# Designing an antibody against an AlpA family phage regulatory protein

The starting design is an antibody Fv whose heavy and light chains sit across helices and loops of its target, an AlpA family phage regulatory protein from Acidithiobacillus. All structures here are computer models, and all effects on binding are predicted from them rather than measured.

Target sequence: MDNRLLDVEALAPLLCLAPRTLYNKLCSDPTTLPPRVKVPGTRGPRWRMSDVQDWFEALPLDTRPADLAVPAKRPGRRRKTA

Starting design: VH: QVQLVQSGAEVKKPGASVKVSCKASGYTFTTYDISWVRQAPGQGLEWMGVIWTDGDTEYAQKLQGRVTMTTDTSTSTAYMELRSLRSDDTAVYYCARDQGFVLDVWGQGTTVTVSS VL: DIQMTQSPSSLSASVGDRVTITCRASEDVSKELSWYQQKPGKAPKLLIYAASILQTGVPSRFSGSGSGTDFTLTISSLQPEDFATYYCQQSHSTSTFGQGTKLEIK

Modelled complex:
């Protein structure tokens, strides 16, 4: 359980982003980012590490047919439908 | 165009209350917080507090207990009420759209004068 | 509360001058620092956020730098419309403004 709080400078490298890019995303499209948390006494954006980790775990895999180790050849001619 | 339009100037006596309105237009009101900032004559800016989109508030410590910030999402309007007014509450009161890290759009200001 | 101290409190300068205004925080605020310009009788206007990111529509002669406790706003070639009061604001712990720096025409 990782309850660390992250600011933009700490989160950006974990997302492979420059901090400027993270600020731009916060302004334009925050739905592409992990959810922020409210921290009493703080105005700047903050993230809980565990929420960031959950967000990572929810990302879909970029699965390609070759990555699935499909057997060499199956008789799988595509059928034509009109 | 994004705008915050505030209610008109107020003159109050010490001990009274004032409620300033801030009507937003040109953006989805529920997607941004509203901060309130005041400026006494000839002085600098003083952050008063913020109201989040879900209605939670946080106030500057110096004002805790005297200020209430609210919103009415049906009219896209934020309100700031300051109670138990003193002469040193004489100021221009601003609302500002708050992105969590900046105040990017400001109202025109509301002058509140407290005099005995 | 984090105290924000600006230097100088005021200065006089000529059109075309390079002007530097500083802001010092009493505690580390990382890069959670913004700069605002205010002309008499007007609301403040955002110039710079995250210490160094220029707000859309702000002329490129404005720049900001710094991290932690020491920050600067620089105007590379002063224009007539730049005579105003400038404020820094930290948003690391609640929020506080510096006391302002008044920039006057010489």
């Amino acid at each position: 359980m990782d309850n660390r709080l992250l600011d933009v400078e700490a989160l950006a490298p974990l997302l492979c982003l420059a901090p400027r890019t993270l600020y731009n995303k916060l302004c334009s499209d925050p739905t592409t980012l992990p959810p922020r948390v409210k921290v009493p006494g703080t105005r700047g954006p903050r993230w809980r590490m565990s929420d960031v980790q959950d967000w990572f775990e929810a990302l879909p895999l970029d699965t390609r047919p070759a990555d699935l180790a499909v057997p060499a050849k199956r008789p799988g001619r595509r059928r034509k439908t009109a | 165009q994004v705008q915050l339009v505030q209610s008109g100037a107020e003159v109050k006596k010490p001990g009274a209350s004032v409620k300033v309105s801030c009507k937003a237009s040109g953006y989805t009101f529920t997607t941004y917080d509203i901060s309130w900032v005041r400026q006494a004559p000839g002085q600098g800016l003083e952050w008063m507090g913020v109201i989040w989109t879900d209605g939670d508030t946080e106030y500057a410590q110096k004002l805790q207990g005297r200020v209430t910030m609210t919103t009415d999402t049906s009219t896209s309007t934020a309100y700031m009420e300051l109670r138990s007014l003193r002469s040193d509450d004489t100021a221009v009161y601003y609302c500002a759209r708050d992105q969590g890290f900046v105040l990017d759009v400001w109202g025109q200001g509301t002058t509140v004068t407290v005099s005995s | 509360d984090i105290q924000m101290t600006q230097s100088p409190s005021s200065l006089s300068a000529s059109v075309g001058d390079r002007v530097t205004i500083t802001c010092r925080a009493s505690e580390d605020v990382s890069k959670e620092l913004s700069w605002y310009q205010q002309k008499p009788g007007k609301a403040p206007k955002l110039l710079i956020y995250a210490a160094s990111i220029l707000q859309t529509g702000v002329p490129s002669r404005f720049s900001g730098s710094g991290s932690g406790t020491d920050f600067t706003l620089t105007i590379s070639s002063l224009q007539p419309e730049d005579f105003a009061t400038y404020y820094c604001q930290q948003s690391h712990s609640t929020s506080t403004f510096g006391q302002g720096t008044k920039l006057e025409i010489k």

Antibody residues carry H: (heavy) or L: (light), and target residues have no prefix. Numbering is sequential along each chain.

Target Arg43 lies against H:Trp47 and H:Val50 and forms salt bridges with H:Asp33 and H:Asp98. H:Glu58, H:Gly100, L:Ser91 and L:Thr94 hydrogen-bond to the backbone of its loop. Lys38 meets H:Trp52, H:Asp54 and H:Asp56, while Arg46 meets L:Glu32 and L:His92. On the helical surface, Tyr23 is surrounded by H:Phe101, L:Tyr49, L:Ala50 and L:Ile53.

Each step mutates the working design, the best one so far.

## The acidic edge and the Tyr23 helix

Step 1. What does L:p.Ser30Arg do in CDR-L1?

Result: The modelled interface is essentially unchanged, and the mutation is not kept. Serine only grazes Asp7 and Glu9, whereas the longer, positive arginine lies against Asp7 and forms a salt bridge. The cost of ordering and partly dehydrating a flexible side chain may cancel that attraction.

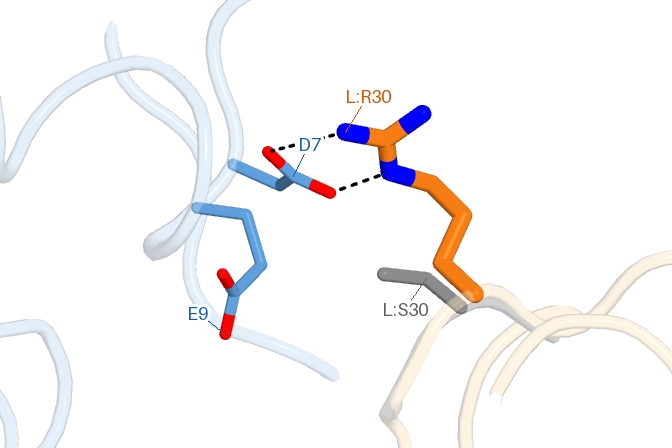
L:p.Ser30Arg near Asp7 and Glu9, with the old side chain gray, the new one orange and target residues blue. Dashes in these pictures mark polar contacts in a single prediction; a bond that most other predictions lack is treated as absent in the text.

Step 2. How does L:p.Ile53Arg/L:p.His92Tyr, in CDR-L2 and CDR-L3, fare?

Result: The modelled interface deteriorates sharply, so the starting design stays. L:Ile53 rests against Arg20 and Tyr23, and L:His92 hydrogen-bonds to Arg46. The variant cannot be placed reliably, leaving its contacts unknown. The new arginine may repel Arg20, or tyrosine may crowd Arg46, but the effects cannot be separated.

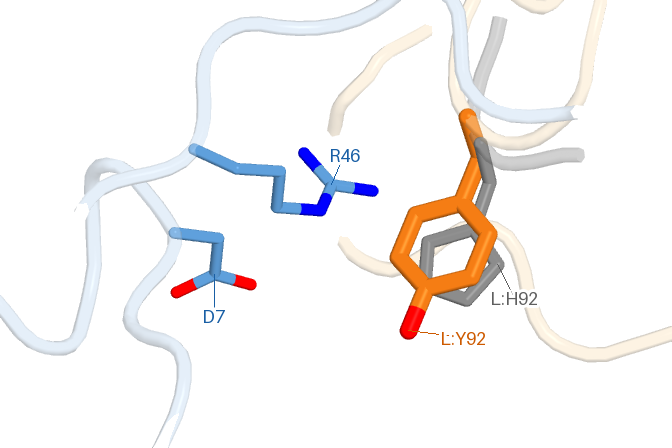
L:p.His92Tyr with target Asp7 and Arg46.

Step 3. What follows from H:p.Phe101Tyr/L:p.Ala50Lys, in CDR-H3 and CDR-L2?

Result: A large deterioration of the modelled interface rules out the pair. H:Phe101 contacts Tyr23, Leu26, Cys27 and Pro45, and L:Ala50 also touches Tyr23. The variant's position is uncertain, but an added hydroxyl or a long, charged lysine could suit this largely nonpolar patch poorly.

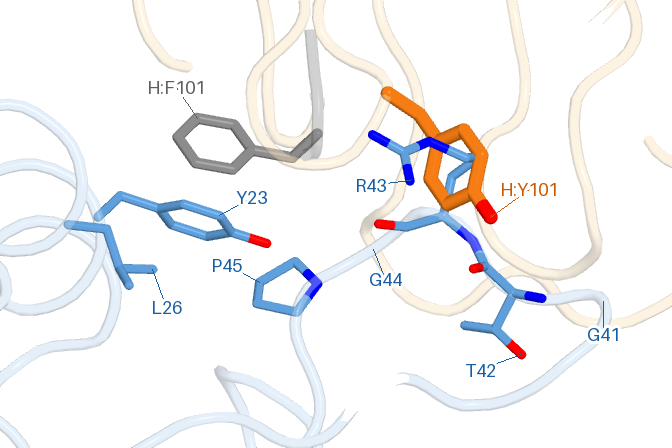
H:p.Phe101Tyr laid onto the earlier design's pose, with target Tyr23, Leu26 and Gly41 through Pro45.

## The Arg43 loop and its flanking surfaces

Step 4. What happens with H:p.Asp33Glu/L:p.Ser91Thr/L:p.Thr94His, in CDR-H1 and CDR-L3?

Result: The modelled interface improves, and all three mutations enter the working design. H:Glu33 keeps the Arg43 salt bridge with a longer side chain. L:Thr91 retains the backbone hydrogen bonds to Arg43 and Gly44 and, with its extra methyl group, now also presses against Arg43. L:His94 preserves both the backbone bond and the packing at Gly41.

Elsewhere, H:Glu58 shifts its packing from Gly41 to Pro40, and L:Tyr49 gains a hydrogen bond to Asn24. A closer fit around the loop is a plausible explanation, though no single mutation can be credited.

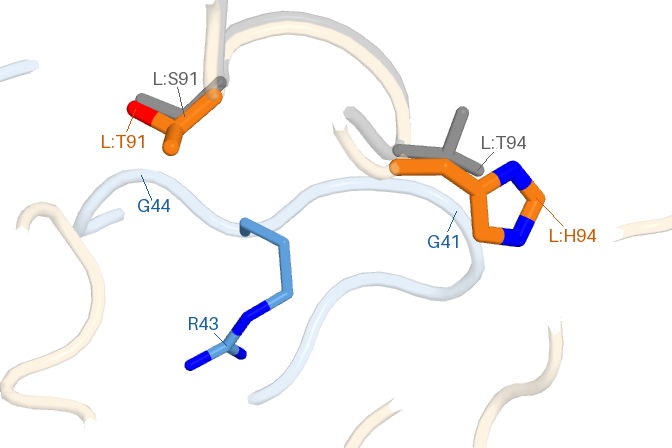
L:p.Thr94His/L:p.Ser91Thr with target Gly41, Arg43 and Gly44.

Step 5. What is the effect of H:p.Phe101Ile/L:p.Ile53Asp/L:p.His94Gly, across CDR-H3, CDR-L2 and CDR-L3?

Result: The modelled interface deteriorates greatly, and the set is discarded. With no dependable placement, explanations are tentative. Isoleucine removes the ring facing Tyr23 and its neighbours, aspartate puts a charge where L:Ile53 packs against Arg20 and Tyr23, and glycine may loosen the backbone that holds Gly41.

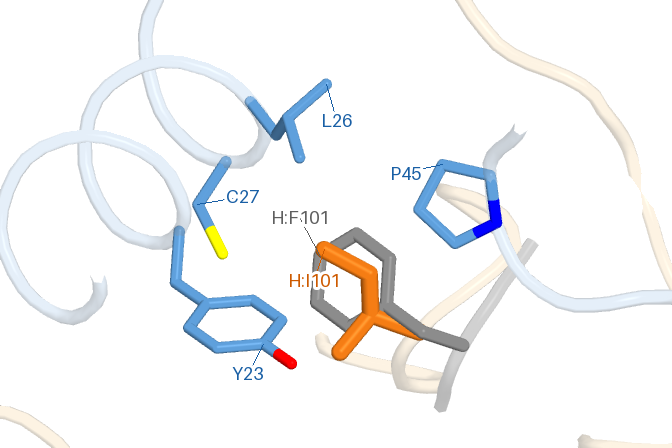
H:p.Phe101Ile with target Tyr23, Leu26, Cys27 and Pro45.

Step 6. How does the design respond to H:p.Asp56Ser/L:p.Ile53Phe, in CDR-H2 and CDR-L2?

Result: Together they improve the modelled interface and are carried forward. H:Ser56 replaces a salt bridge to Lys38 with a hydrogen bond, while H:Asp54 still supplies a negative partner. L:Phe53 contacts Arg20 and Tyr23 as isoleucine does, and the backbone of L:Leu54 gains a hydrogen bond to Arg20. A flat aromatic ring generally suits both arginine and tyrosine, but either mutation could account for the gain.

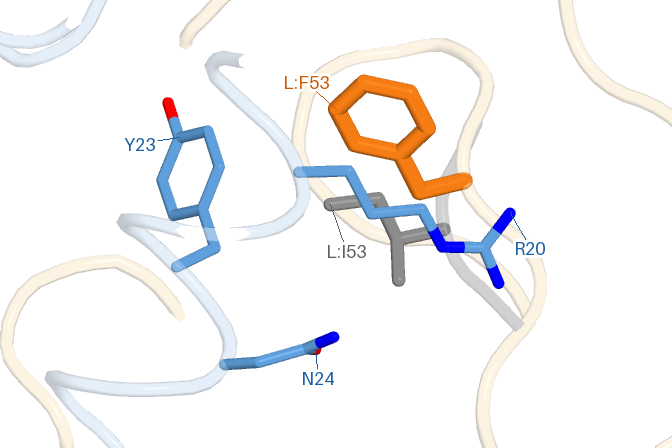
L:p.Ile53Phe with target Arg20, Tyr23 and Asn24.

## Around the target's arginines

Step 7. What does L:p.His92Asp do in CDR-L3?

Result: The modelled interface deteriorates markedly, so histidine stays. In the current working design, L:His92 only brushes Gly41, Thr42 and Arg46. Aspartate gains a salt bridge to Arg46, but a backbone hydrogen bond that neighbouring L:Ser93 now makes to Arg43 disappears. The shape of CDR-L3 may matter more than another charge pair.

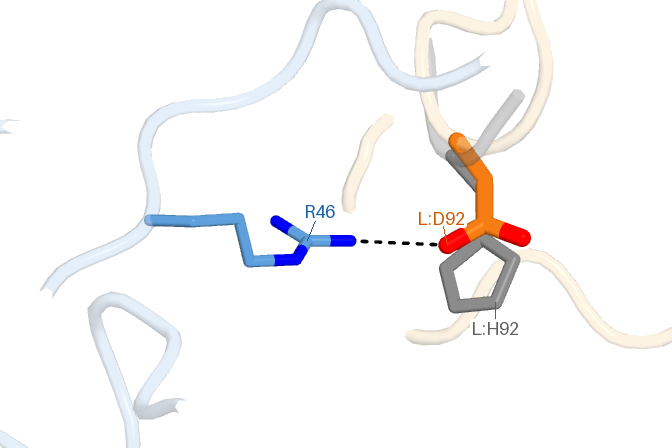
L:p.His92Asp with target Arg46.

Step 8. How does H:p.Asp98Ser/L:p.Ser30Ile, in CDR-H3 and CDR-L1, fare?

Result: Neither is kept, as the modelled interface deteriorates severely. H:Ser98 offers Arg43 a hydrogen bond in place of a salt bridge, and L:Ile30 settles against Asp7. The backbone bond to Arg43 passes from L:Ser93 to L:Thr91, and H:Glu58 loses its packing with Pro40. Removing a charge beside the enclosed Arg43 is a likely cause, though it is not tested alone.

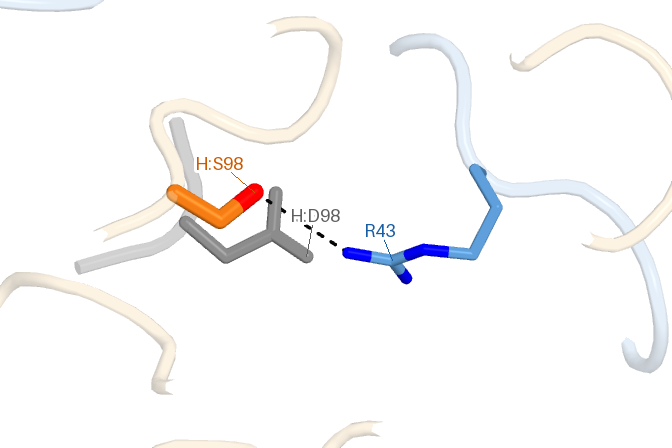
H:p.Asp98Ser with target Arg43.

Step 9. What follows from L:p.Phe53Val in CDR-L2?

Result: The modelled interface deteriorates strongly, and phenylalanine is retained. Valine still reaches Arg20 but loses Tyr23. The L:Leu54 bond to Arg20 also goes, while L:Thr91 gains a backbone bond to Arg43. Being nonpolar seems insufficient here: the side chain apparently needs to span Arg20 and Tyr23, as isoleucine and phenylalanine do.

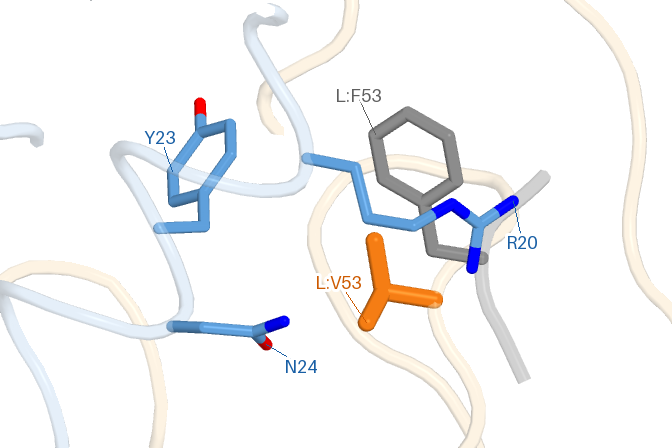
L:p.Phe53Val with target Arg20, Tyr23 and Asn24.

Step 10. What is the effect of L:p.Ser93Tyr in CDR-L3?

Result: With tyrosine the modelled interface deteriorates, so serine remains. The new residue lies against Gly41 but gives up the backbone hydrogen bond to Arg43. Although that bond uses no side-chain atoms, accommodating a bulky ring may move the backbone out of alignment.

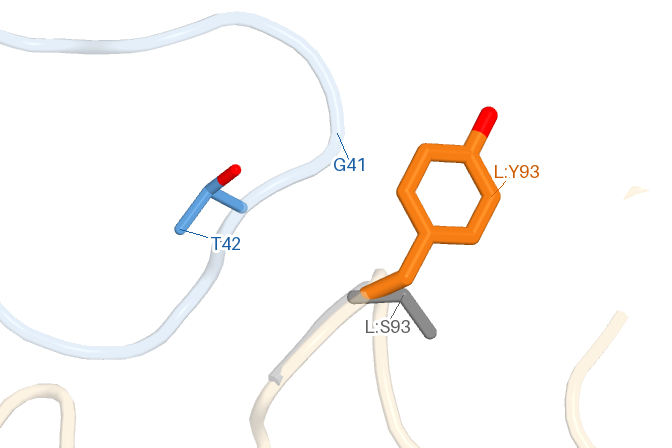
L:p.Ser93Tyr with target Gly41 and Thr42.

Step 11. What happens with L:p.His92Gln in CDR-L3?

Result: The modelled interface deteriorates steeply, and the working design stands. Glutamine turns histidine's light contact with Arg46 into a hydrogen bond, while the backbone bond to Arg43 moves from L:Ser93 to L:Thr91. Neutral glutamine and negative aspartate both engage Arg46 and both cost the L:Ser93 bond, suggesting that histidine helps preserve the loop's shape.

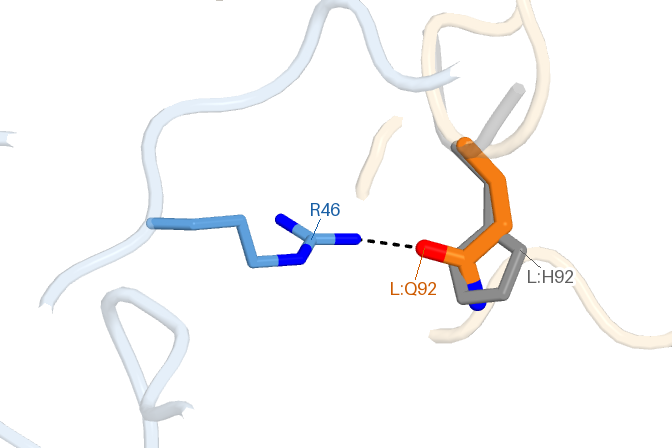
L:p.His92Gln with target Arg46.

## CDR-H3 and the light-chain rim

Step 12. What does H:p.Val102Lys do in CDR-H3?

Result: The modelled interface improves, and lysine joins the working design. Valine has no consistent contact with the target, and lysine only skims Cys27. The L:Leu54 bond to Arg20 is lost, so it appears dispensable. These contacts do not explain the gain.

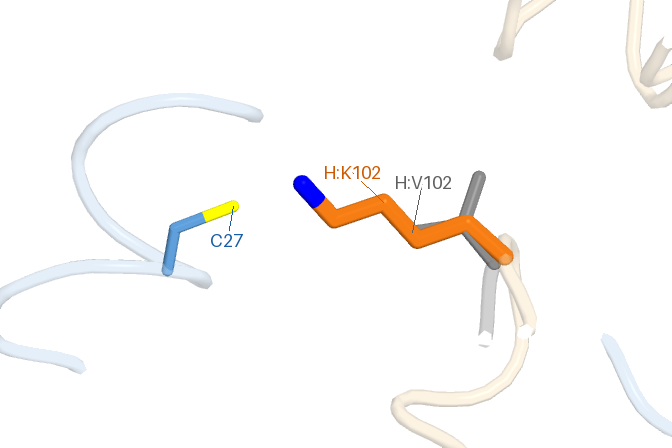
H:p.Val102Lys with target Cys27.

Step 13. How does the design respond to L:p.Ser30Arg/L:p.Phe53Val, in CDR-L1 and CDR-L2?

Result: The pair is dropped because the modelled interface deteriorates. L:Arg30 forms its salt bridge with Asp7, but L:Val53 reaches only Arg20, where phenylalanine now covers Pro19, Arg20 and Tyr23. The contact of H:Gln99 with Cys27 and the L:Ser93 bond to Arg43 also vanish. Steps 1 and 9 point to valine as the likelier cause.

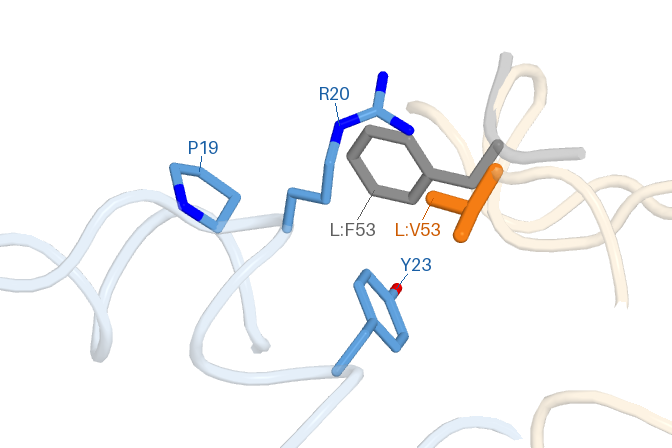
L:p.Phe53Val with target Pro19, Arg20 and Tyr23.

Step 14. What follows from H:p.Gly100Ile in CDR-H3?

Result: The modelled interface deteriorates substantially, and glycine stays. Isoleucine gains packing with Leu26 and Pro45 but loses glycine's backbone bond to Gly44. Although L:Thr91 gains a backbone bond to Arg43, H:Glu33 loses its Arg43 salt bridge, H:Gln99 its backbone bond to Arg36, and H:Phe101 its contact with Cys27. Such widespread changes suggest that a branched side chain fits only by displacing its surroundings.

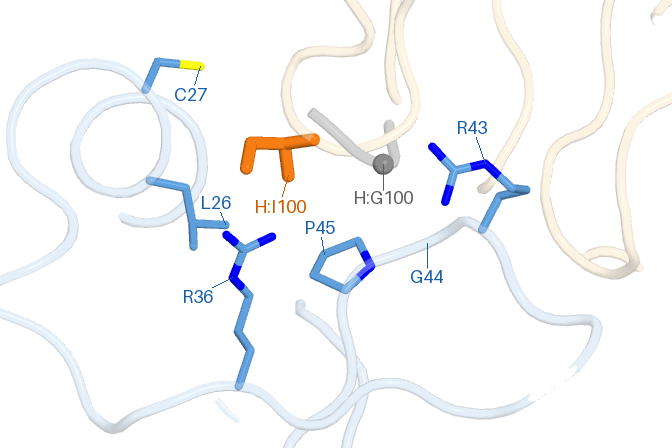
H:p.Gly100Ile with target Leu26, Cys27, Arg36, Arg43, Gly44 and Pro45.

Step 15. How does L:p.Ser30Arg alone fare in CDR-L1 of the current working design?

Result: The modelled interface holds about level, and serine is kept. As in step 1, arginine replaces faint contacts at Asp7 and Glu9 with packing and a salt bridge at Asp7. That bridge brings no clear predicted benefit in either background.

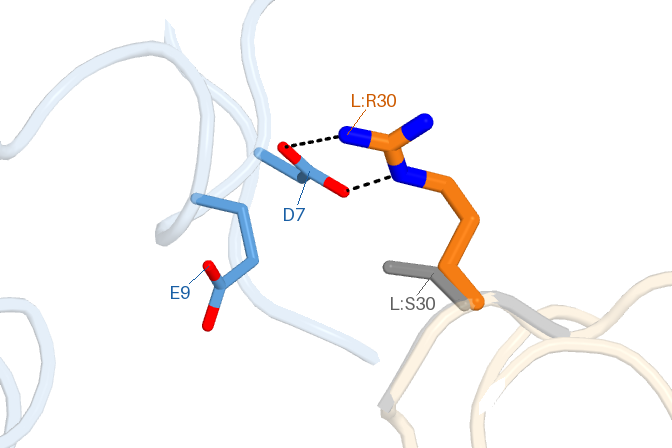
L:p.Ser30Arg with target Asp7 and Glu9.

Step 16. What is the effect of H:p.Asp54Asn/H:p.Phe101Gly, in CDR-H2 and CDR-H3?

Result: The modelled interface deteriorates drastically, and neither mutation is adopted. Neutral H:Asn54 loses the Lys38 salt bridge and finds no lasting contact. H:Gly101 leaves Tyr23, Leu26, Cys27 and Pro45 and merely grazes Arg43. The backbone bonds from H:Gln99 to Arg36 and H:Gly100 to Gly44 also break. The missing charge, the missing ring and a more flexible CDR-H3 could all contribute.

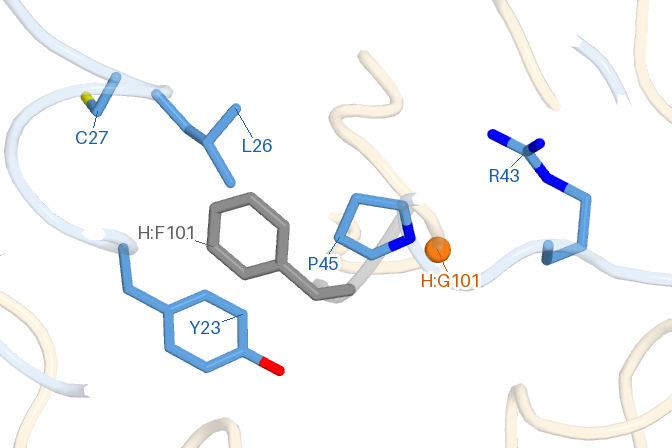
H:p.Phe101Gly with target Tyr23, Leu26, Cys27, Arg43 and Pro45.

## The whole interface

The best design is the one from step 12, whose modelled interface is confidently predicted and greatly improved over the start. It carries H:p.Asp33Glu/H:p.Asp56Ser/H:p.Val102Lys and L:p.Ile53Phe/L:p.Ser91Thr/L:p.Thr94His.

Final design: VH: QVQLVQSGAEVKKPGASVKVSCKASGYTFTTYEISWVRQAPGQGLEWMGVIWTDGSTEYAQKLQGRVTMTTDTSTSTAYMELRSLRSDDTAVYYCARDQGFKLDVWGQGTTVTVSS VL: DIQMTQSPSSLSASVGDRVTITCRASEDVSKELSWYQQKPGKAPKLLIYAASFLQTGVPSRFSGSGSGTDFTLTISSLQPEDFATYYCQQTHSHSTFGQGTKLEIK

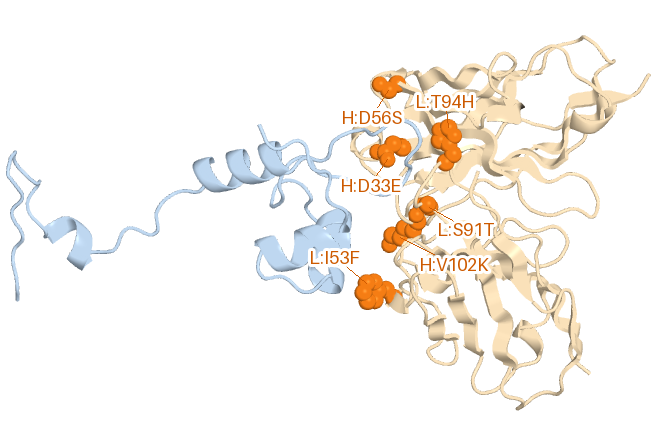
The whole final complex, with the target pale blue, the antibody pale orange and side chains that differ from the start as orange spheres.

The predictions favor a binder that encloses Arg43 between acidic side chains, H:Glu33 and H:Asp98, and nonpolar ones, H:Trp47 and H:Val50. The backbone of that target loop is held by H:Gly100, L:Thr91, L:Ser93 and L:His94, with L:His92 apparently supporting the arrangement. At Lys38, the favored design keeps aromatic H:Trp52 and acidic H:Asp54 and accepts a small, neutral H:Ser56.

On the helix, they favor aromatic rings: H:Phe101 across Tyr23, Leu26, Cys27 and nearby Pro45, and L:Phe53 across Pro19, Arg20 and Tyr23. They also prefer H:Lys102 to valine, for reasons that remain unclear.

The predictions argue against adding bulk at H:Gly100 or L:Ser93, shrinking L:Phe53 to valine, or trading L:His92 for a more direct partner of Arg46. Replacing H:Phe101 or neutralizing H:Asp54 or H:Asp98 also looks unfavorable, although that evidence comes only from combined mutations. Overall, preserving the backbone pairing and aromatic cover is expected to do more for binding than adding salt bridges to Asp7 or Arg46.